# Side-chain swaps in a minibinder against a response regulator

The target was a response regulator, or one domain of it: MSAAQIHTIAIVDDDQGIREALDDLVKSCGYESRLFASAEEYLAYEAQSDIDCMLVDVKMPGLSGIELQAELNKQTAHPPMIFMTSFEDDRTRNAAMEGGAFAFLGKPVDVTKLLDHLEHALRS

The starting binder was an 85-residue miniprotein: SPLEREIERAKIGLRFYRRLPGRVHGYSREALEFALAWAEYLIRKYRRRIRRAGDEELRRIHREILAALEEYREKIQELLRELAR

Here is the predicted structure of the unmutated complex.
Amino acid sequence: MSAAQIHTIAIVDDDQGIREALDDLVKSCGYESRLFASAEEYLAYEAQSDIDCMLVDVKMPGLSGIELQAELNKQTAHPPMIFMTSFEDDRTRNAAMEGGAFAFLGKPVDVTKLLDHLEHALRS
Amino acid sequence: SPLEREIERAKIGLRFYRRLPGRVHGYSREALEFALAWAEYLIRKYRRRIRRAGDEELRRIHREILAALEEYREKIQELLRELAR
């Protein structure tokens, strides 16, 4: 049934507090969420097709957010990815954008801009 | 009715926002800074909603939400000060 109006956002970040705060944010906007503590956990998730957009940290133990993007790019399709990070150097930003990232956001976090990007990513 | 559904959603939101101060225990500085930015965004949003509300019950619930969000912000600011010591 196409009445499923609630979008599901994957949150991929190794920091429990960040996952919880982002979970709170997206839920306050009427979205649902799925929380992943690592890139490997997301790659193992069998219901990725239920994910409409991803909020992804760049620096994580194991696979980085950029390496996660590279793995997902091997698939036929994956949801749009919005990177959030305390690092905003040109090399990392260029890699994410060349890999097809929907957006790349650094510090300080602009909640209005994040929500605008999320809304636009979900329209696609 | 649409108004009744909006009031019910606001009541659910109020219960959710009132629990937030208890959830930031153990957050990293980065997580607290993000939570602060989000709290400040929501405070601005609910101040606007209070000014624009046409229904008195909805406005009253939004005022309670704003108070809960201000308490949440205060808790976050307290924790950030503690981490700075």

All structures and effects described here were predicted by computation and have not been verified by measurement.

## The binder's helices against the target

The first round tried Trp38Phe in the binder's second helix, where tryptophan rested against target Asp24 and Leu25. With the starting design as the baseline, the swap greatly raised predicted affinity. Phe38 kept both contacts and added target Ser28, while binder Leu20 settled against target Asp24. The smaller ring probably let the helices sit closer to the target. This variant became the parent, the design on which further swaps were made.

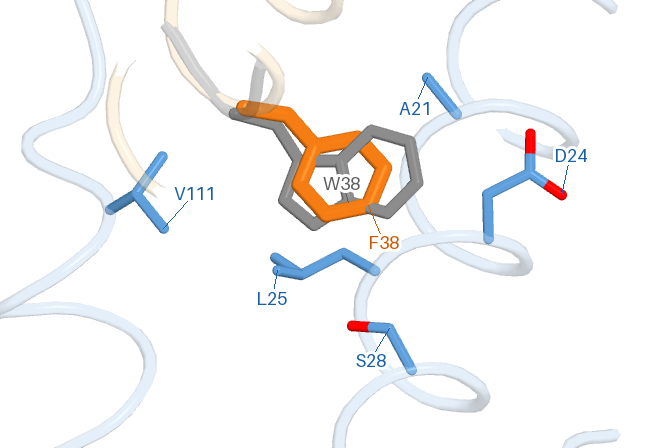
Trp38Phe, with the old side chain in gray, the new one in orange, and target residues including Asp24, Leu25 and Ser28 in blue. Throughout, dashed lines are the polar contacts of just the one model drawn; the text counts only contacts that most of the models share.

Ala31Lys changed a second-helix residue that nestled against target Gly17 and Ile18. With it in place, the modelled target was engaged about as well as by the parent, which was retained. The binder docked differently, however, with Lys31 forming a salt bridge to target Asp15 and touching Ser86. The charge pair may have offset the loss of the original fit.

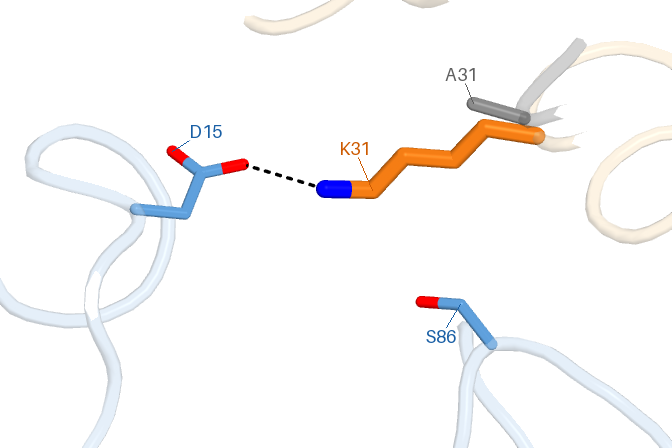
Ala31Lys near target Asp15 and Ser86, with the old binder laid onto the new pose.

In the first helix, Leu20Met replaced a side chain that leaned on target Asp24. The predicted complex was weaker, and the swap was dropped. Met20 only grazed Asp24, and binder Tyr17 and Phe38 both lost target Ser28, although binder Arg23 gained a salt bridge to target Glu20. Branched leucine probably braced this patch better than flexible methionine.

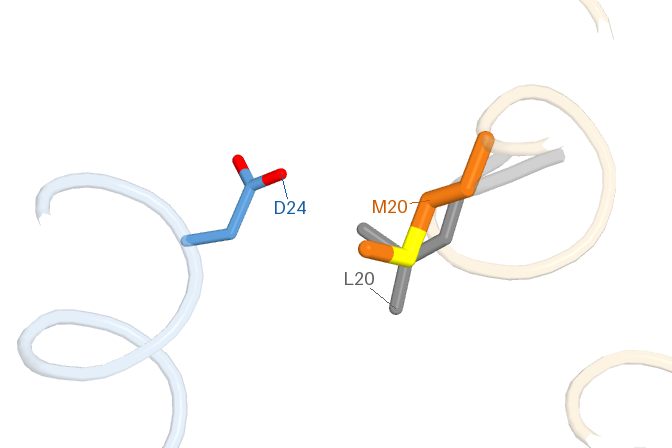
Leu20Met beside target Asp24.

## The binder's loop and the start of its second helix

Glu30Leu removed a carboxylate with mixed surroundings. It lay near the like charge of target Asp15, but also touched Ile18, hydrogen-bonded to Ser86 and paired with Lys107. The swap was computed to destabilize binding and was set aside. Leu30 hardly reached target Ile18 and Ser86, suggesting that the lost polar bonds had outweighed any repulsion.

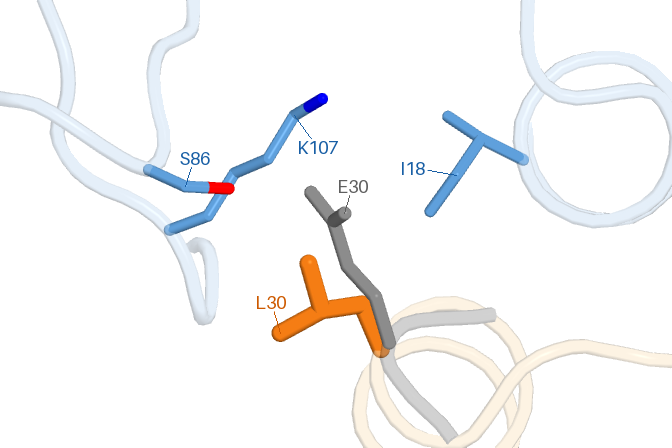
Glu30Leu among target Ile18, Ser86 and Lys107.

Ala31Tyr put an aromatic ring where a methyl group had met target Gly17 and Ile18. Relative to the parent, it lowered predicted affinity, so alanine stayed. The binder adopted another pose, with Tyr31 against target Ser86, presumably because the ring could not fit the original space.

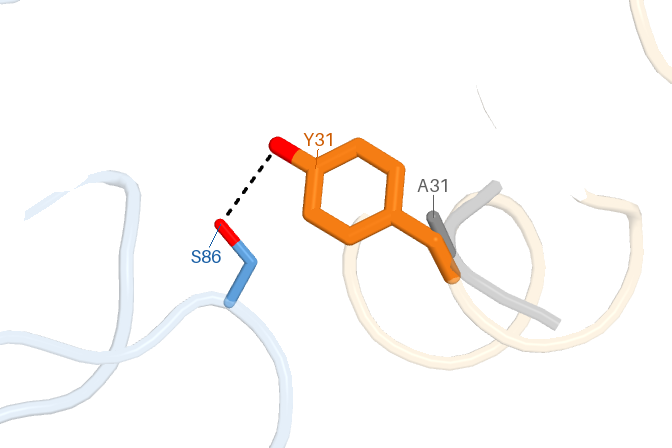
Ala31Tyr near target Ser86, with the old binder superimposed on the new pose.

In the loop, Tyr27Lys replaced a residue that lay across target Gly17 and Glu20 and hydrogen-bonded to the latter. The modelled target was engaged far worse than by the parent, and the swap was discarded. Lys27 made a salt bridge to Glu20 but lost the packing. An exposed charge pair, competing with water, was probably a poor substitute for the ring.

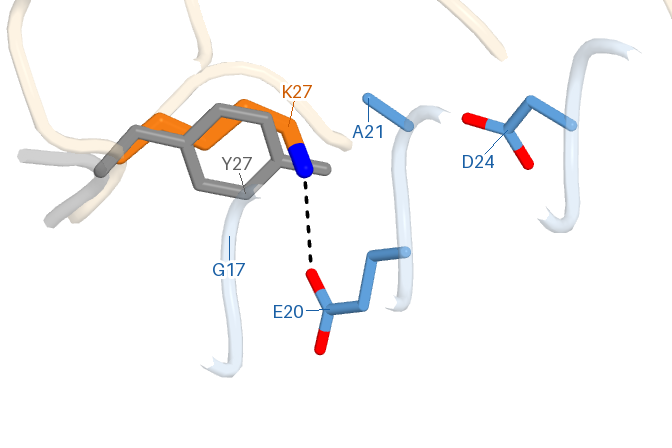
Tyr27Lys with target Gly17, Glu20, Ala21 and Asp24.

## The hydrophobic center and its acidic edge

Phe34Tyr added a hydroxyl to a second-helix ring that contacted target Ala21, Leu22 and Val109. The predicted complex was about as tight as before, and the parent stood. Tyr34 met target Ile18 and Val109, binder Phe38 traded target Asp24 and Ser28 for Ala21 and Leu22, and binder Glu33 paired with target Lys107. The gains and losses apparently cancelled.

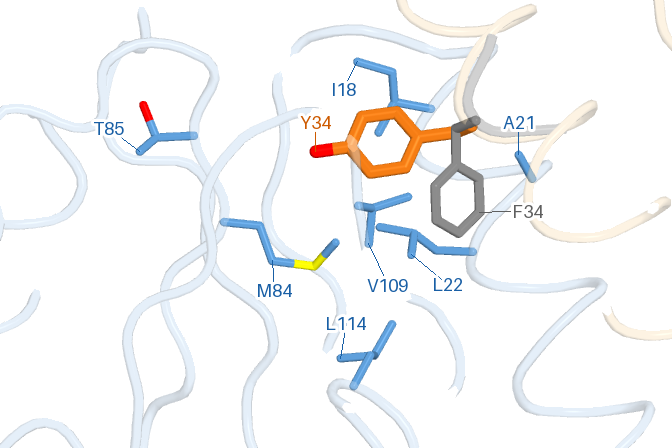
Phe34Tyr among target residues including Ile18, Ala21, Leu22 and Val109.

Arg23Lys altered a first-helix residue that both packed against target Asp24 and formed a salt bridge with it. The swap was computed to stabilize binding and gave the new parent. Lys23 kept the salt bridge without the packing. The contacts did not explain the gain, though a slimmer cation may have been easier to accommodate.

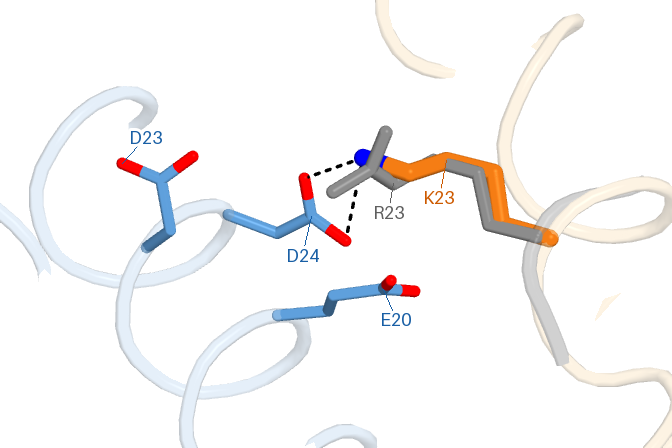
Arg23Lys near target Glu20, Asp23 and Asp24.

Phe34Arg brought a charge to the position that, in this parent, touched target Ala21, Leu22, Leu25 and Val109. Against that baseline, predicted affinity fell steeply, and the swap was rejected. The binder shifted so that Arg34 lay against target Phe87 and Glu88, hydrogen-bonding to the latter's backbone. Burying a charge in the original nonpolar patch was probably too costly.

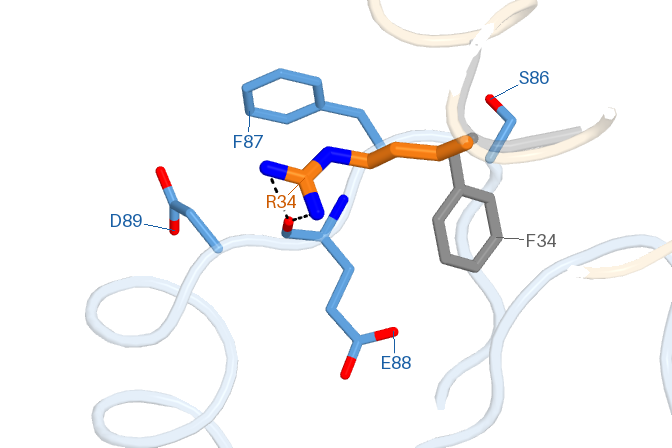
Phe34Arg near target Phe87 and Glu88, with the old binder laid onto the new pose.

## Around target Gly17 and Ile18

Ala31His placed an imidazole at the binder's contact with target Gly17 and Ile18. With it in place, the modelled target was engaged far worse, and the parent was kept. His31 rested on target Serulfide-free Ser86 in a changed pose. Like lysine and tyrosine, it seemed too large for the original site, and it lacked lysine's compensating salt bridge.

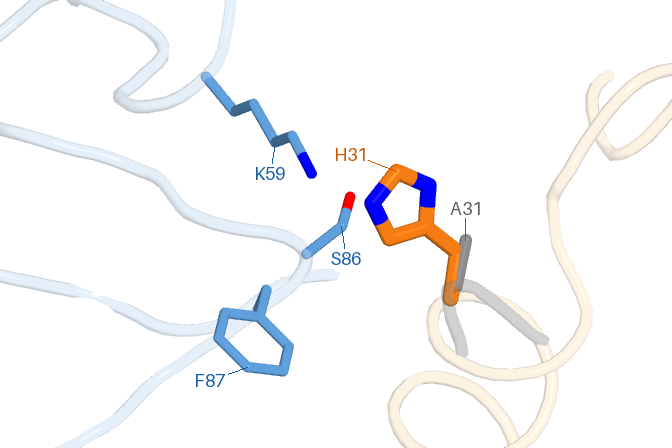
Ala31His near target Lys59, Ser86 and Phe87, with the old binder superimposed on the new pose.

The next round tried Glu30Leu on the Lys23 parent, whose glutamate sat near target Asp15, touched Ile18 and Lys107, and formed a salt bridge with Lys107. The predicted complex was weaker, so glutamate remained. Leu30 again only brushed target Ile18 and Ser86, apparently offering too little to replace the charge pair.

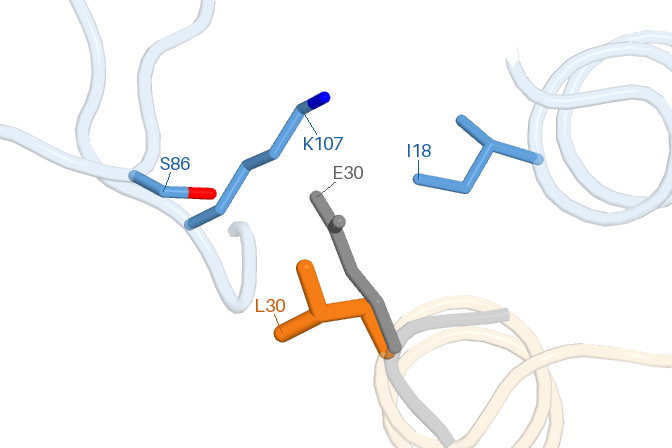
Glu30Leu beside target Ile18, Ser86 and Lys107.

Phe34Leu exchanged the ring lying on target Ala21, Leu22, Leu25 and Val109 for a branched aliphatic chain. It was computed to stabilize binding and was carried forward. Leu34 gave up Leu25 for target Ile18 and kept the other contacts, while binder Glu30 gained a hydrogen bond to target Ser86. A compact hydrophobic group probably seated the helix better.

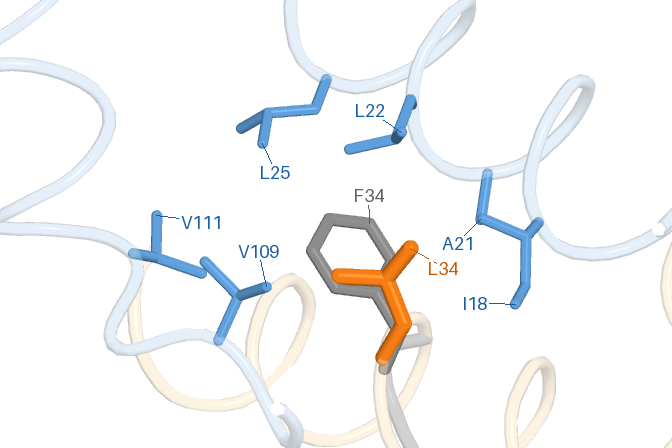
Phe34Leu among target residues including Ile18, Ala21, Leu22 and Val109.

Ala31Val added two methyl groups to the side chain facing target Gly17 and Ile18. Compared with the new parent, it sharply lowered predicted affinity and was dropped. Val31 kept both contacts, but binder Tyr27 lost its hold on target Gly17 and Glu20, hydrogen bond included. Even modest extra bulk seemed to pry the neighboring loop away.

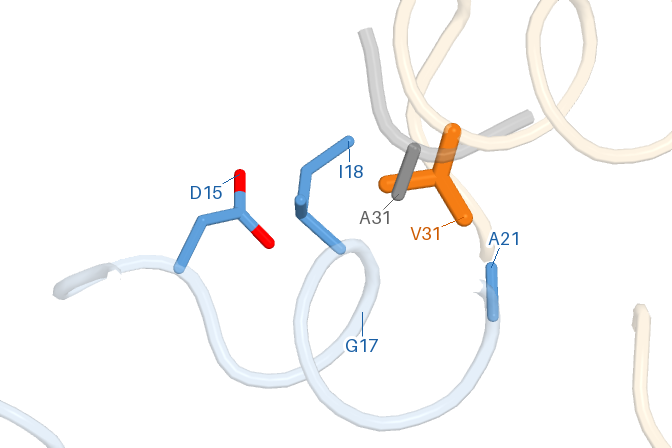
Ala31Val with target Asp15, Gly17, Ile18 and Ala21.

Tyr27Lys was then made on the Leu34 parent, where tyrosine still covered target Gly17 and Glu20 and hydrogen-bonded to Glu20. The modelled target was engaged far worse, so tyrosine stayed. Lys27 again offered only a salt bridge to Glu20, and binder Leu34 lost target Val109, suggesting that the ring also helped position the second helix.

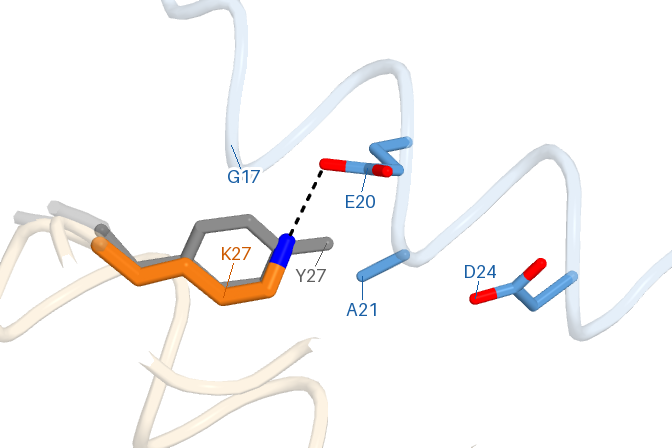
Tyr27Lys beside target Gly17, Glu20, Ala21 and Asp24.

## Along the target helix from Ala21 to Ser28

Leu42Met changed a second-helix residue that had no lasting contact with the target. When it was introduced, the predicted complex was tighter, and this variant became the parent. Met42 just reached target Ser28. Its greater length may have helped, but so faint a contact did not clearly explain the gain.

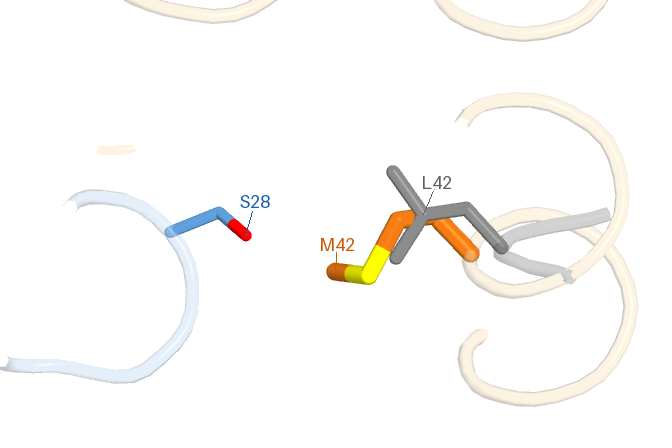
Leu42Met near target Ser28.

Phe38Leu removed the ring that spanned target Asp24, Leu25 and Ser28. The swap was computed to destabilize binding strongly and was not kept. Leu38 retained only Leu25. Taken with the first round, this suggested a preferred size, with leucine covering too little and tryptophan taking too much room.

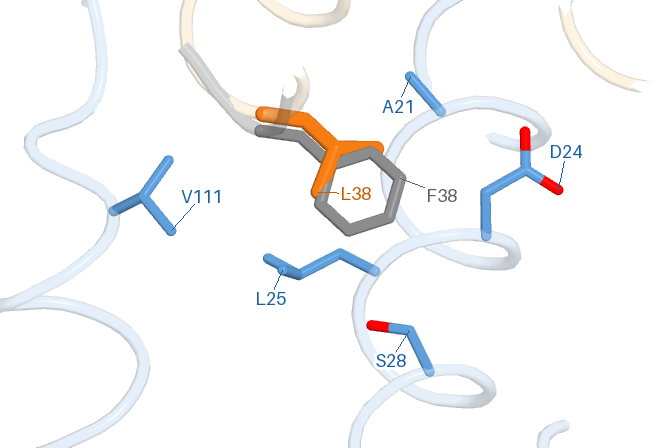
Phe38Leu among target residues including Asp24, Leu25 and Ser28.

Ala35Ser added a hydroxyl to a second-helix residue that skimmed target Ala21. Predicted affinity stayed near baseline, and the parent was unchanged. Ser35 touched Ala21 just as lightly, so either small residue seemed acceptable.

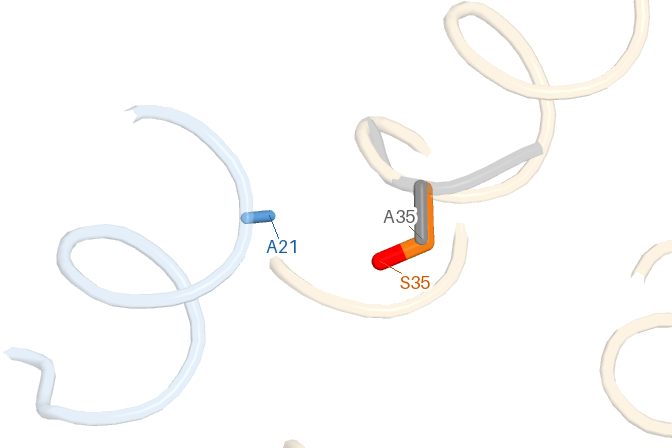
Ala35Ser beside target Ala21.

## The interface as a whole

The best design, Arg23Lys+Phe34Leu+Trp38Phe+Leu42Met, was predicted to bind far better than the start, with a confidently modelled interface. Its sequence was: SPLEREIERAKIGLRFYRRLPGKVHGYSREALELALAFAEYMIRKYRRRIRRAGDEELRRIHREILAALEEYREKIQELLRELAR

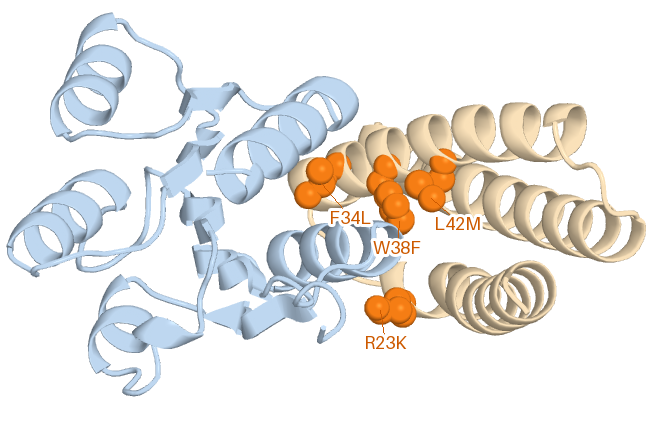
The final complex, with the target in pale blue, the binder in pale orange and the side chains that differ from the start as orange spheres.

The predictions favored a closely sized hydrophobic center: a compact binder Leu34 on target Ile18, Ala21, Leu22 and Val109, and the single ring of binder Phe38 across target Asp24, Leu25 and Ser28. A tiny binder Ala31 appeared to let aromatic Tyr27 lie on target Gly17 and Glu20. At the edges, they favored binder Lys23 opposite target Asp24, polar Glu30 near target Ser86 and Lys107, and Met42 near target Ser28. Binder Phe16, Tyr17, Ser28 and Tyr41 also made contacts but were never varied.

On the binder, the predictions argued against a positive charge at 34, lysine at 27, methionine at 20 and leucine at 30 or 38. Enlarging position 31 was at best neutral, and always either changed the pose or cost Tyr27 its contacts.